# Substitutions in a minibinder against a DUF3237 family protein

The target is a DUF3237 family protein from Pseudomonadota. Its binding site spans several strands and neighbouring loops, where hydrophobic side chains and glycines lie among charged residues.

Target sequence: MNDVGVFRWLVVSAMTCTLWVSSALARAEGWDMEPRDPPGYELVMQLVVTCTEPETMGGSSDKSKDGIRDEIWPIVGGKFVGKGIRGTVVPGGGDFPVVRPDGVVVVDALYRLKTDDGVTIIIHNKGLAYESQPEVEKYRLVPEFIAPQGKYDWLNKHVFVSTLVWPVPESMKVTHKLNENDRLIEVYKVL

Starting binder, 63 residues: MRLTELQRKAFFVFSEMMERNGGKFDPPSDEELKKLAKKLGMDYEDVKWIYEIFRKHFFKPKN

Modelled complex:
Amino acid sequence: MNDVGVFRWLVVSAMTCTLWVSSALARAEGWDMEPRDPPGYELVMQLVVTCTEPETMGGSSDKSKDGIRDEIWPIVGGKFVGKGIRGTVVPGGGDFPVVRPDGVVVVDALYRLKTDDGVTIIIHNKGLAYESQPEVEKYRLVPEFIAPQGKYDWLNKHVFVSTLVWPVPESMKVTHKLNENDRLIEVYKVL
Amino acid sequence: MRLTELQRKAFFVFSEMMERNGGKFDPPSDEELKKLAKKLGMDYEDVKWIYEIFRKHFFKPKN
Repeated sequence: MNDVGVFRWLVVSAMTCTLWVSSALARAEGWDMEPRDPPGYELVMQLVVTCTEPETMGGSSDKSKDGIRDEIWPIVGGKFVGKGIRGTVVPGGGDFPVVRPDGVVVVDALYRLKTDDGVTIIIHNKGLAYESQPEVEKYRLVPEFIAPQGKYDWLNKHVFVSTLVWPVPESMKVTHKLNENDRLIEVYKVL
Repeated sequence: MRLTELQRKAFFVFSEMMERNGGKFDPPSDEELKKLAKKLGMDYEDVKWIYEIFRKHFFKPKN
């Protein structure tokens, strides 16, 4: 055996010692918050949802007199594309948000999708909208789907998150025109 | 029950009625609205108000 073999042994020992000291320090102070299974995400669907003029509910019944603003945003149509799925947004749904006194909006949208091959899917998209920075509003939502057994039932078998983008990019026209009440919903599968 | 939940519940029923009718909203009578309110456990006035909002946006009367 030559001096190179002995040198390699000493280097390995030093590295082992360093790892041991680091581990001991972590145990002495509690545990470090190291991720073990951090989630990822994958874009799986984009919906352009067409709303009409909102209705604001202000104390029309005793149930709404708590200083919390309730709204209805009727959904009159739209279009969606995704991984192995595409179709239209069925008119007649809505978003039923609650605007809290602290300015946080509780989003609560319920509507139907119709695939190009005629399958109806229910989407219930709930979450929060909030100001993350001055004048920068973010939407962080958790859509749940009800799809019939078959080629779209993968929508029933995963956790999804979604964002809302406004204004909708002009490249994403649903019809031959956009309006300011269109919203882009992006759905991400949590990995 | 929060008003927003009542709104969502009743609105969704009207949307189902429209979907079952080929995408055309055929407005229910007052008697049908009273029956719906009883079925949903809601005050008739709340159902009527939500119906008027739905009707405003999804029914276009003829000239």

The binder meets the site mainly through helices 1 and 3. Each mutant is compared with the parent sequence, meaning the best design up to that point. All structures and effects on binding described here are computed, not measured.

## L3D and F12L

With L3D and F12L together, predicted affinity falls sharply. In the parent's helix 1, Leu3 only grazes target Met57, Lys63 and Asp70, while Phe12 rests against target Leu110 and Arg112. The mutant has no reliable pose. Losing the aromatic ring could be costly, as could placing an acid near Asp70, but the two cannot be separated.

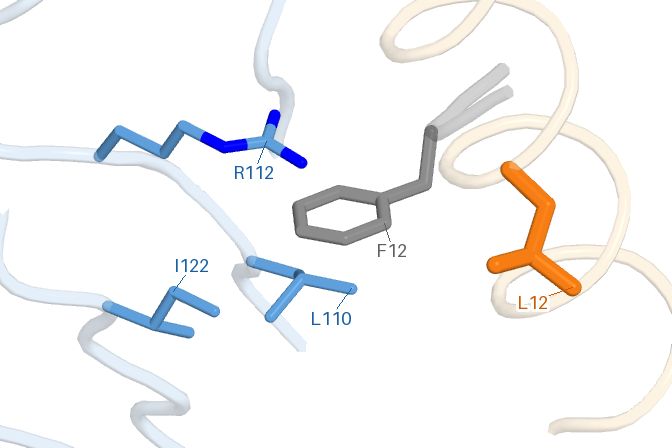
F12L overlaid on the parent's pose near target Leu110, Arg112 and Ile122, with the old side chain gray, the new one orange and target residues blue. These views use one predicted model apiece and draw its polar contacts as dashes; only those that persist from model to model count as bonds in the text.

## R8V and E16W

Combining R8V and E16W also brings a large fall in predicted affinity. Both original helix 1 residues form salt bridges, Arg8 with target Asp108 and Glu16 with target Arg112, and Arg8 also lies against target Phe96 and Leu110. Neither replacement is charged, and valine has a short reach. With no dependable model of the complex, either substitution could be responsible.

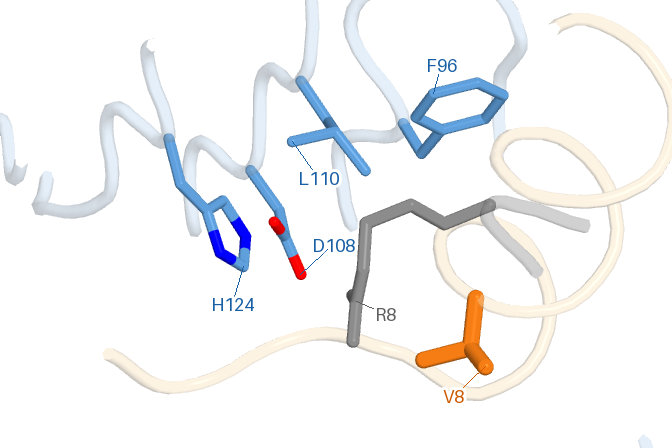
R8V overlaid on the parent's pose near target Phe96, Asp108, Leu110 and His124.

## E16K

E16K alone makes predicted affinity fall. Binder Glu16 packs and pairs with target Arg112, whereas lysine hardly reaches it. The likely cause is that a favourable charge pair gives way to two positive charges. The starting design remains the parent sequence.

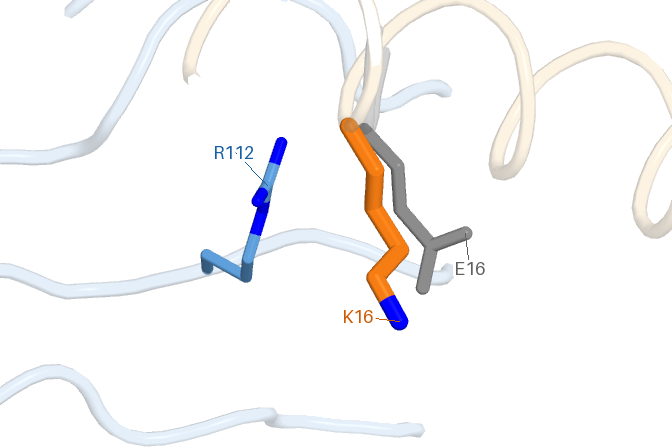
E16K beside target Arg112.

## I50V and H57Y

Predicted affinity rises when I50V and H57Y are introduced into helix 3. Ile50 has no consistent target contact, and Val50 only brushes target Met57. Binder His57 hydrogen-bonds to target Thr52 and Glu55 and packs against Thr52 and Pro74. Tyrosine keeps the bond to Glu55 and packs against all three residues.

The larger ring plausibly covers this patch better, although Val50 may contribute too. Elsewhere, binder Thr4 trades target Val98 for Asp70, and binder Trp49 gains target Thr56. Both substitutions are carried forward.

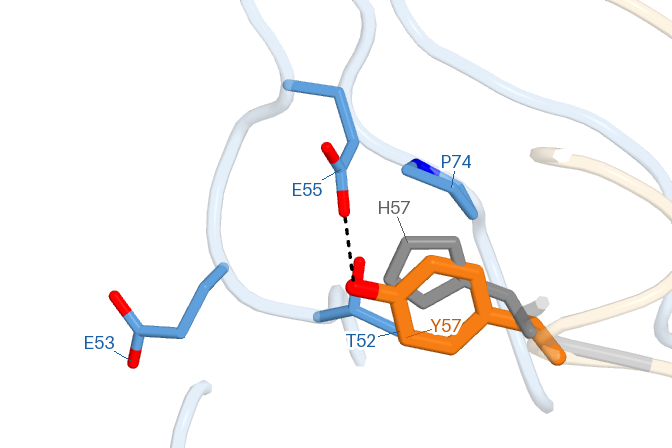
H57Y among target Thr52, Glu53, Glu55 and Pro74.

## W49K

W49K gives a rise in predicted affinity. In helix 3, Trp49 lies along the target stretch from Thr56 to Gly59. Lysine retains the packing against Met57 and hydrogen-bonds to the backbone of Gly58, so a flexible chain with a polar tip may suit this edge better than a bulky ring. Binder Thr4 also regains target Val98, while binder Met18 loses target Pro91. Lys49 joins the parent sequence.

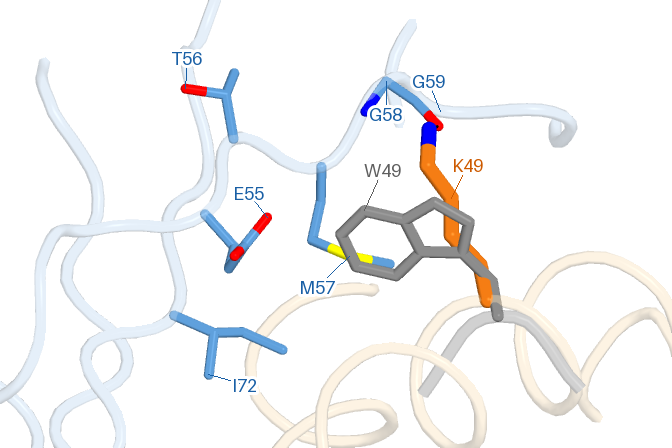
W49K near target Glu55, Thr56, Met57, Gly58, Gly59 and Ile72.

## R8Q and F54W

For the R8Q and F54W mutant, predicted affinity falls steeply. Gln8 still touches target Phe96 and Leu110, and replaces the Asp108 salt bridge with hydrogen bonds to Asp108 and His124. In helix 3, Phe54 sits against target Gly92, but tryptophan scarcely meets it. Binder Ser15 also loses its hydrogen bond to target Arg112, while Phe12 gains target Tyr111 and Ile122.

New hydrogen bonds do not guarantee a better design. A poor fit of the larger ring at Gly92 is one possible explanation, but neither substitution is isolated.

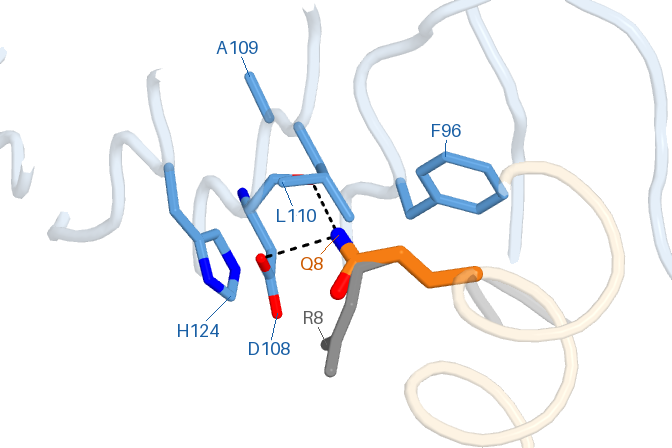
R8Q beside target Phe96, Asp108, Ala109, Leu110 and His124.

## F12W

F12W leaves predicted affinity essentially unchanged. Tryptophan keeps phenylalanine's contacts with target Leu110 and Arg112 and extends to Tyr111 and Ile122. Meanwhile, binder Glu19 gains packing against Arg112 and Ser15 loses it against target Gly92. The site appears to have room for a larger ring, though gains and losses may cancel. The parent sequence keeps Phe12.

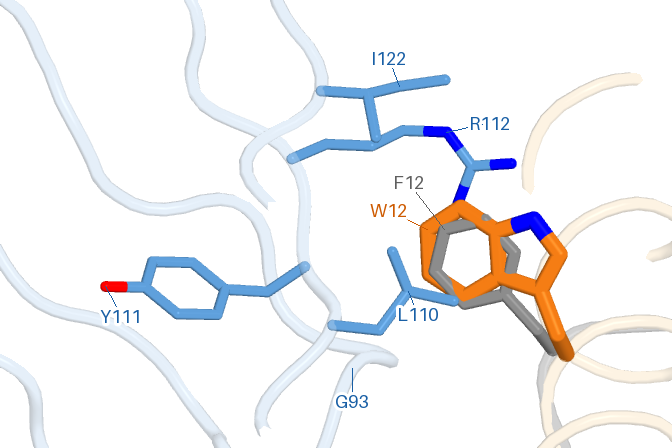
F12W among target Gly93, Leu110, Tyr111, Arg112 and Ile122.

## F12M and D43N

Pairing F12M with D43N causes a large fall in predicted affinity. Met12 touches the same target residues as phenylalanine, Leu110 and Arg112. Asp43, in a binder loop, only skims target Ser61, and asparagine makes no lasting contact. Elsewhere, binder Leu3 loses target Lys63 and Phe54 loses target Gly92. A flexible chain may support the interface less well than a flat ring, but the contacts do not clearly explain so large a change.

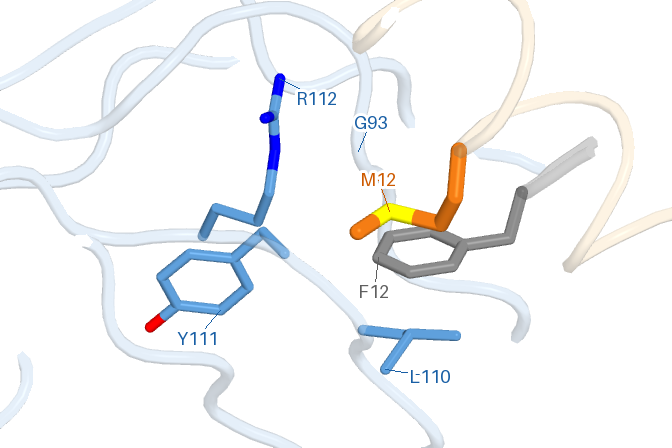
F12M near target Gly93, Leu110, Tyr111 and Arg112.

## F12E and I53V

Predicted affinity falls far below the parent's with F12E and I53V, and the binder cannot be placed with confidence. Glutamate could in principle pair with target Arg112, but it puts a charge where Phe12 covers hydrophobic Leu110. In helix 3, valine shortens the side chain with which Ile53 reaches target Glu55 and Ile72. Either change could weaken the packing.

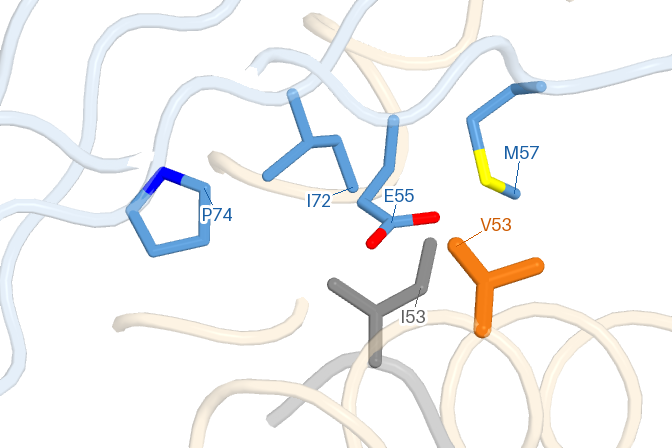
I53V overlaid on the parent's pose near target Glu55, Met57, Ile72 and Pro74.

## F54D and Y57H

F54D with Y57H produces a steep fall in predicted affinity and leaves the pose uncertain. Histidine gives up the tyrosine ring that spans target Thr52, Glu55 and Pro74, while aspartate replaces the ring lying on target Gly92. Because the starting design accommodates His57, suspicion leans toward Asp54, whose charge would be poorly suited to covering a glycine. This remains an inference.

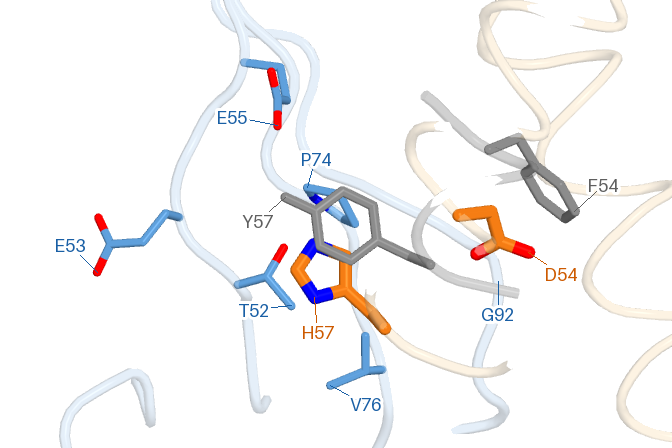
Y57H and F54D with target Thr52, Glu53, Glu55, Pro74, Val76 and Gly92.

## L6Q and F11Q

With L6Q and F11Q, predicted affinity falls heavily. Within helix 1, Leu6 touches only target Lys63, but Phe11 nestles among target Ile72, Pro74, Gly93 and Phe96. A polar amide seems a poor replacement on that nonpolar surface. No trustworthy pose emerges, however, and Gln6 may share the responsibility.

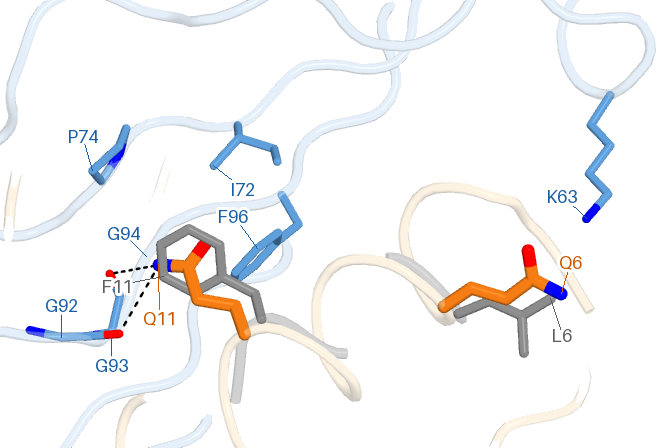
F11Q and L6Q with target Lys63, Ile72, Pro74, Gly92, Gly93, Gly94 and Phe96.

## L3P and R8L

Predicted affinity holds about level with L3P and R8L. Pro3 gives up leucine's contact with target Lys63. Leu8 cannot form a salt bridge, yet it packs against target Phe96, Asp108 and Leu110 just as arginine does. This suggests that the bridge is dispensable when enough nonpolar surface covers that patch, unless proline is compensating. Neither substitution is kept.

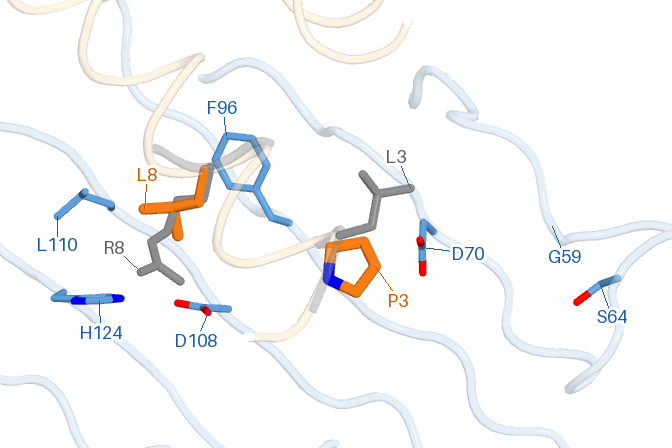
R8L and L3P with target Gly59, Ser64, Asp70, Phe96, Asp108, Leu110 and His124.

## L3Y and Y57Q

A large fall in predicted affinity follows L3Y and Y57Q. Position 3 moves from target Lys63 to Met57, where tyrosine packs and hydrogen-bonds to the backbone. Binder Gln57 still touches target Thr52 and Pro74 and bonds to Thr52, but loses Glu55. The whole pose shifts too, so the cause may extend beyond either local change.

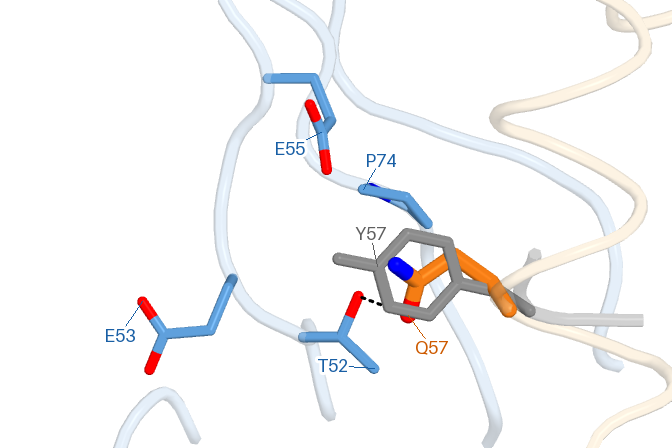
Y57Q beside target Thr52, Glu53, Glu55 and Pro74.

## F11M and F54Q

Under F11M and F54Q, predicted affinity falls sharply and no convincing pose is found. The mutant removes both the ring on target Ile72, Pro74, Gly93 and Phe96 and the ring on target Gly92. Glycine has no side chain, so it exposes backbone that a flat ring can cover closely. Methionine and glutamine may do this less well, though their separate effects are unknown.

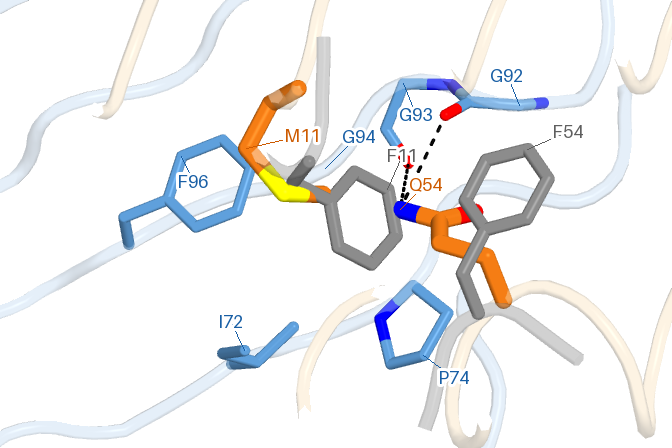
F11M and F54Q with target Ile72, Pro74, Gly92, Gly93, Gly94 and Phe96.

## Y57K

Y57K on its own is enough for a large fall in predicted affinity. Lysine still packs against target Thr52 and Pro74, but despite its complementary charge it loses both the packing and the hydrogen bond with Glu55. Binder Glu19 gains packing against target Arg112. Position 57 appears to need a ring that presents a hydrogen-bonding group, as histidine and tyrosine do.

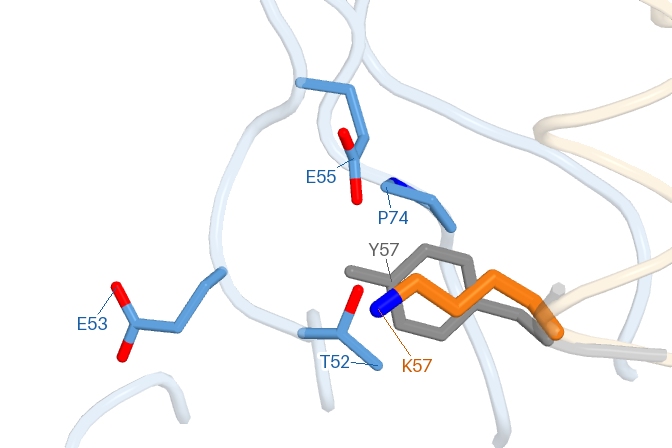
Y57K beside target Thr52, Glu53, Glu55 and Pro74.

## Q7Y and F12W

Together, Q7Y and F12W make predicted affinity rise. In helix 1, Tyr7 packs against target Met57, as glutamine does, while Trp12 again adds target Tyr111 and Ile122 to Leu110 and Arg112. Binder Glu19 gains packing against Arg112 but loses its salt bridge to target Lys114, and Ser15 loses packing against target Gly92.

Since F12W alone is neutral in the same parent, the gain points to Tyr7, by itself or in concert with Trp12. A ring may cover the methionine better, although the unchanged partner leaves this uncertain. Both substitutions are kept.

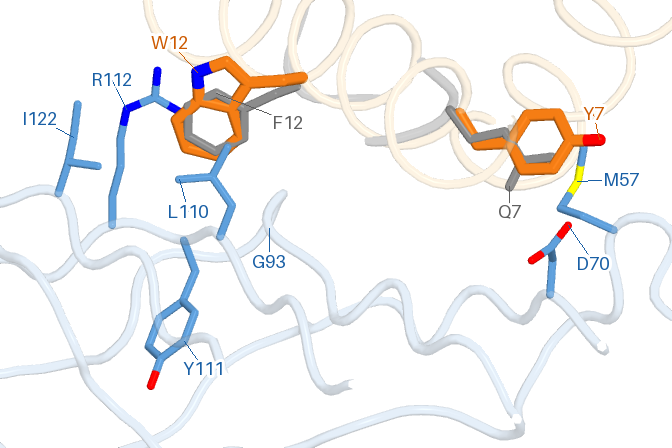
F12W and Q7Y with target Met57, Asp70, Gly93, Leu110, Tyr111, Arg112 and Ile122.

## The resulting design

The best design carries Q7Y, F12W, W49K, I50V and H57Y. Its predicted affinity is far above that of the start, and its interface is modelled with confidence.

Final sequence: MRLTELYRKAFWVFSEMMERNGGKFDPPSDEELKKLAKKLGMDYEDVKKVYEIFRKYFFKPKN

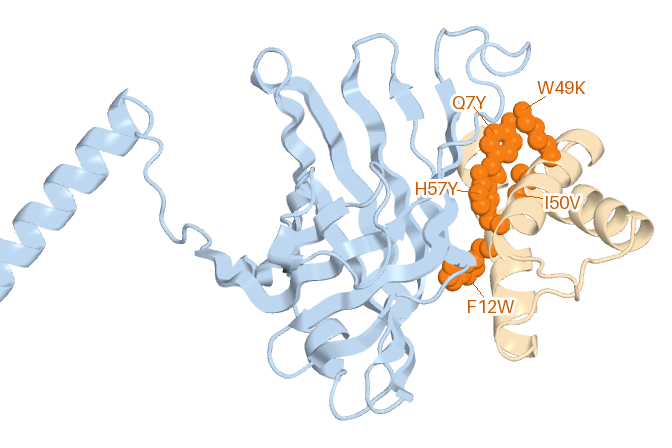
The final complex, with the target pale blue, the binder pale orange and side chains that differ from the start as orange spheres.

## What this target wants from a binder

The predictions favour an aromatic core. Binder Phe11 covers target Ile72, Pro74, Gly93 and Phe96, Phe54 lies on target Gly92, and phenylalanine or tryptophan at position 12 covers target Leu110 and Arg112. Binder Phe58, never varied, extends this core over target Pro74, Ile75, Val76, Pro91 and Gly92. At position 57 they favour tyrosine, which combines ring packing with a hydrogen bond to target Glu55.

Around that core, they favour Tyr7 and Lys49 beside target Met57, and arginine or leucine at position 8 against target Phe96 and Leu110. Glutamate is preferred over lysine at position 16, near target Arg112, although it is not a steady contact in the final model.

The clearest substitutions to avoid are lysines at positions 16 and 57, each tested alone. The predictions also disfavour nonaromatic residues at positions 11, 12 and 54, and tryptophan at 54, though that evidence comes entirely from paired substitutions.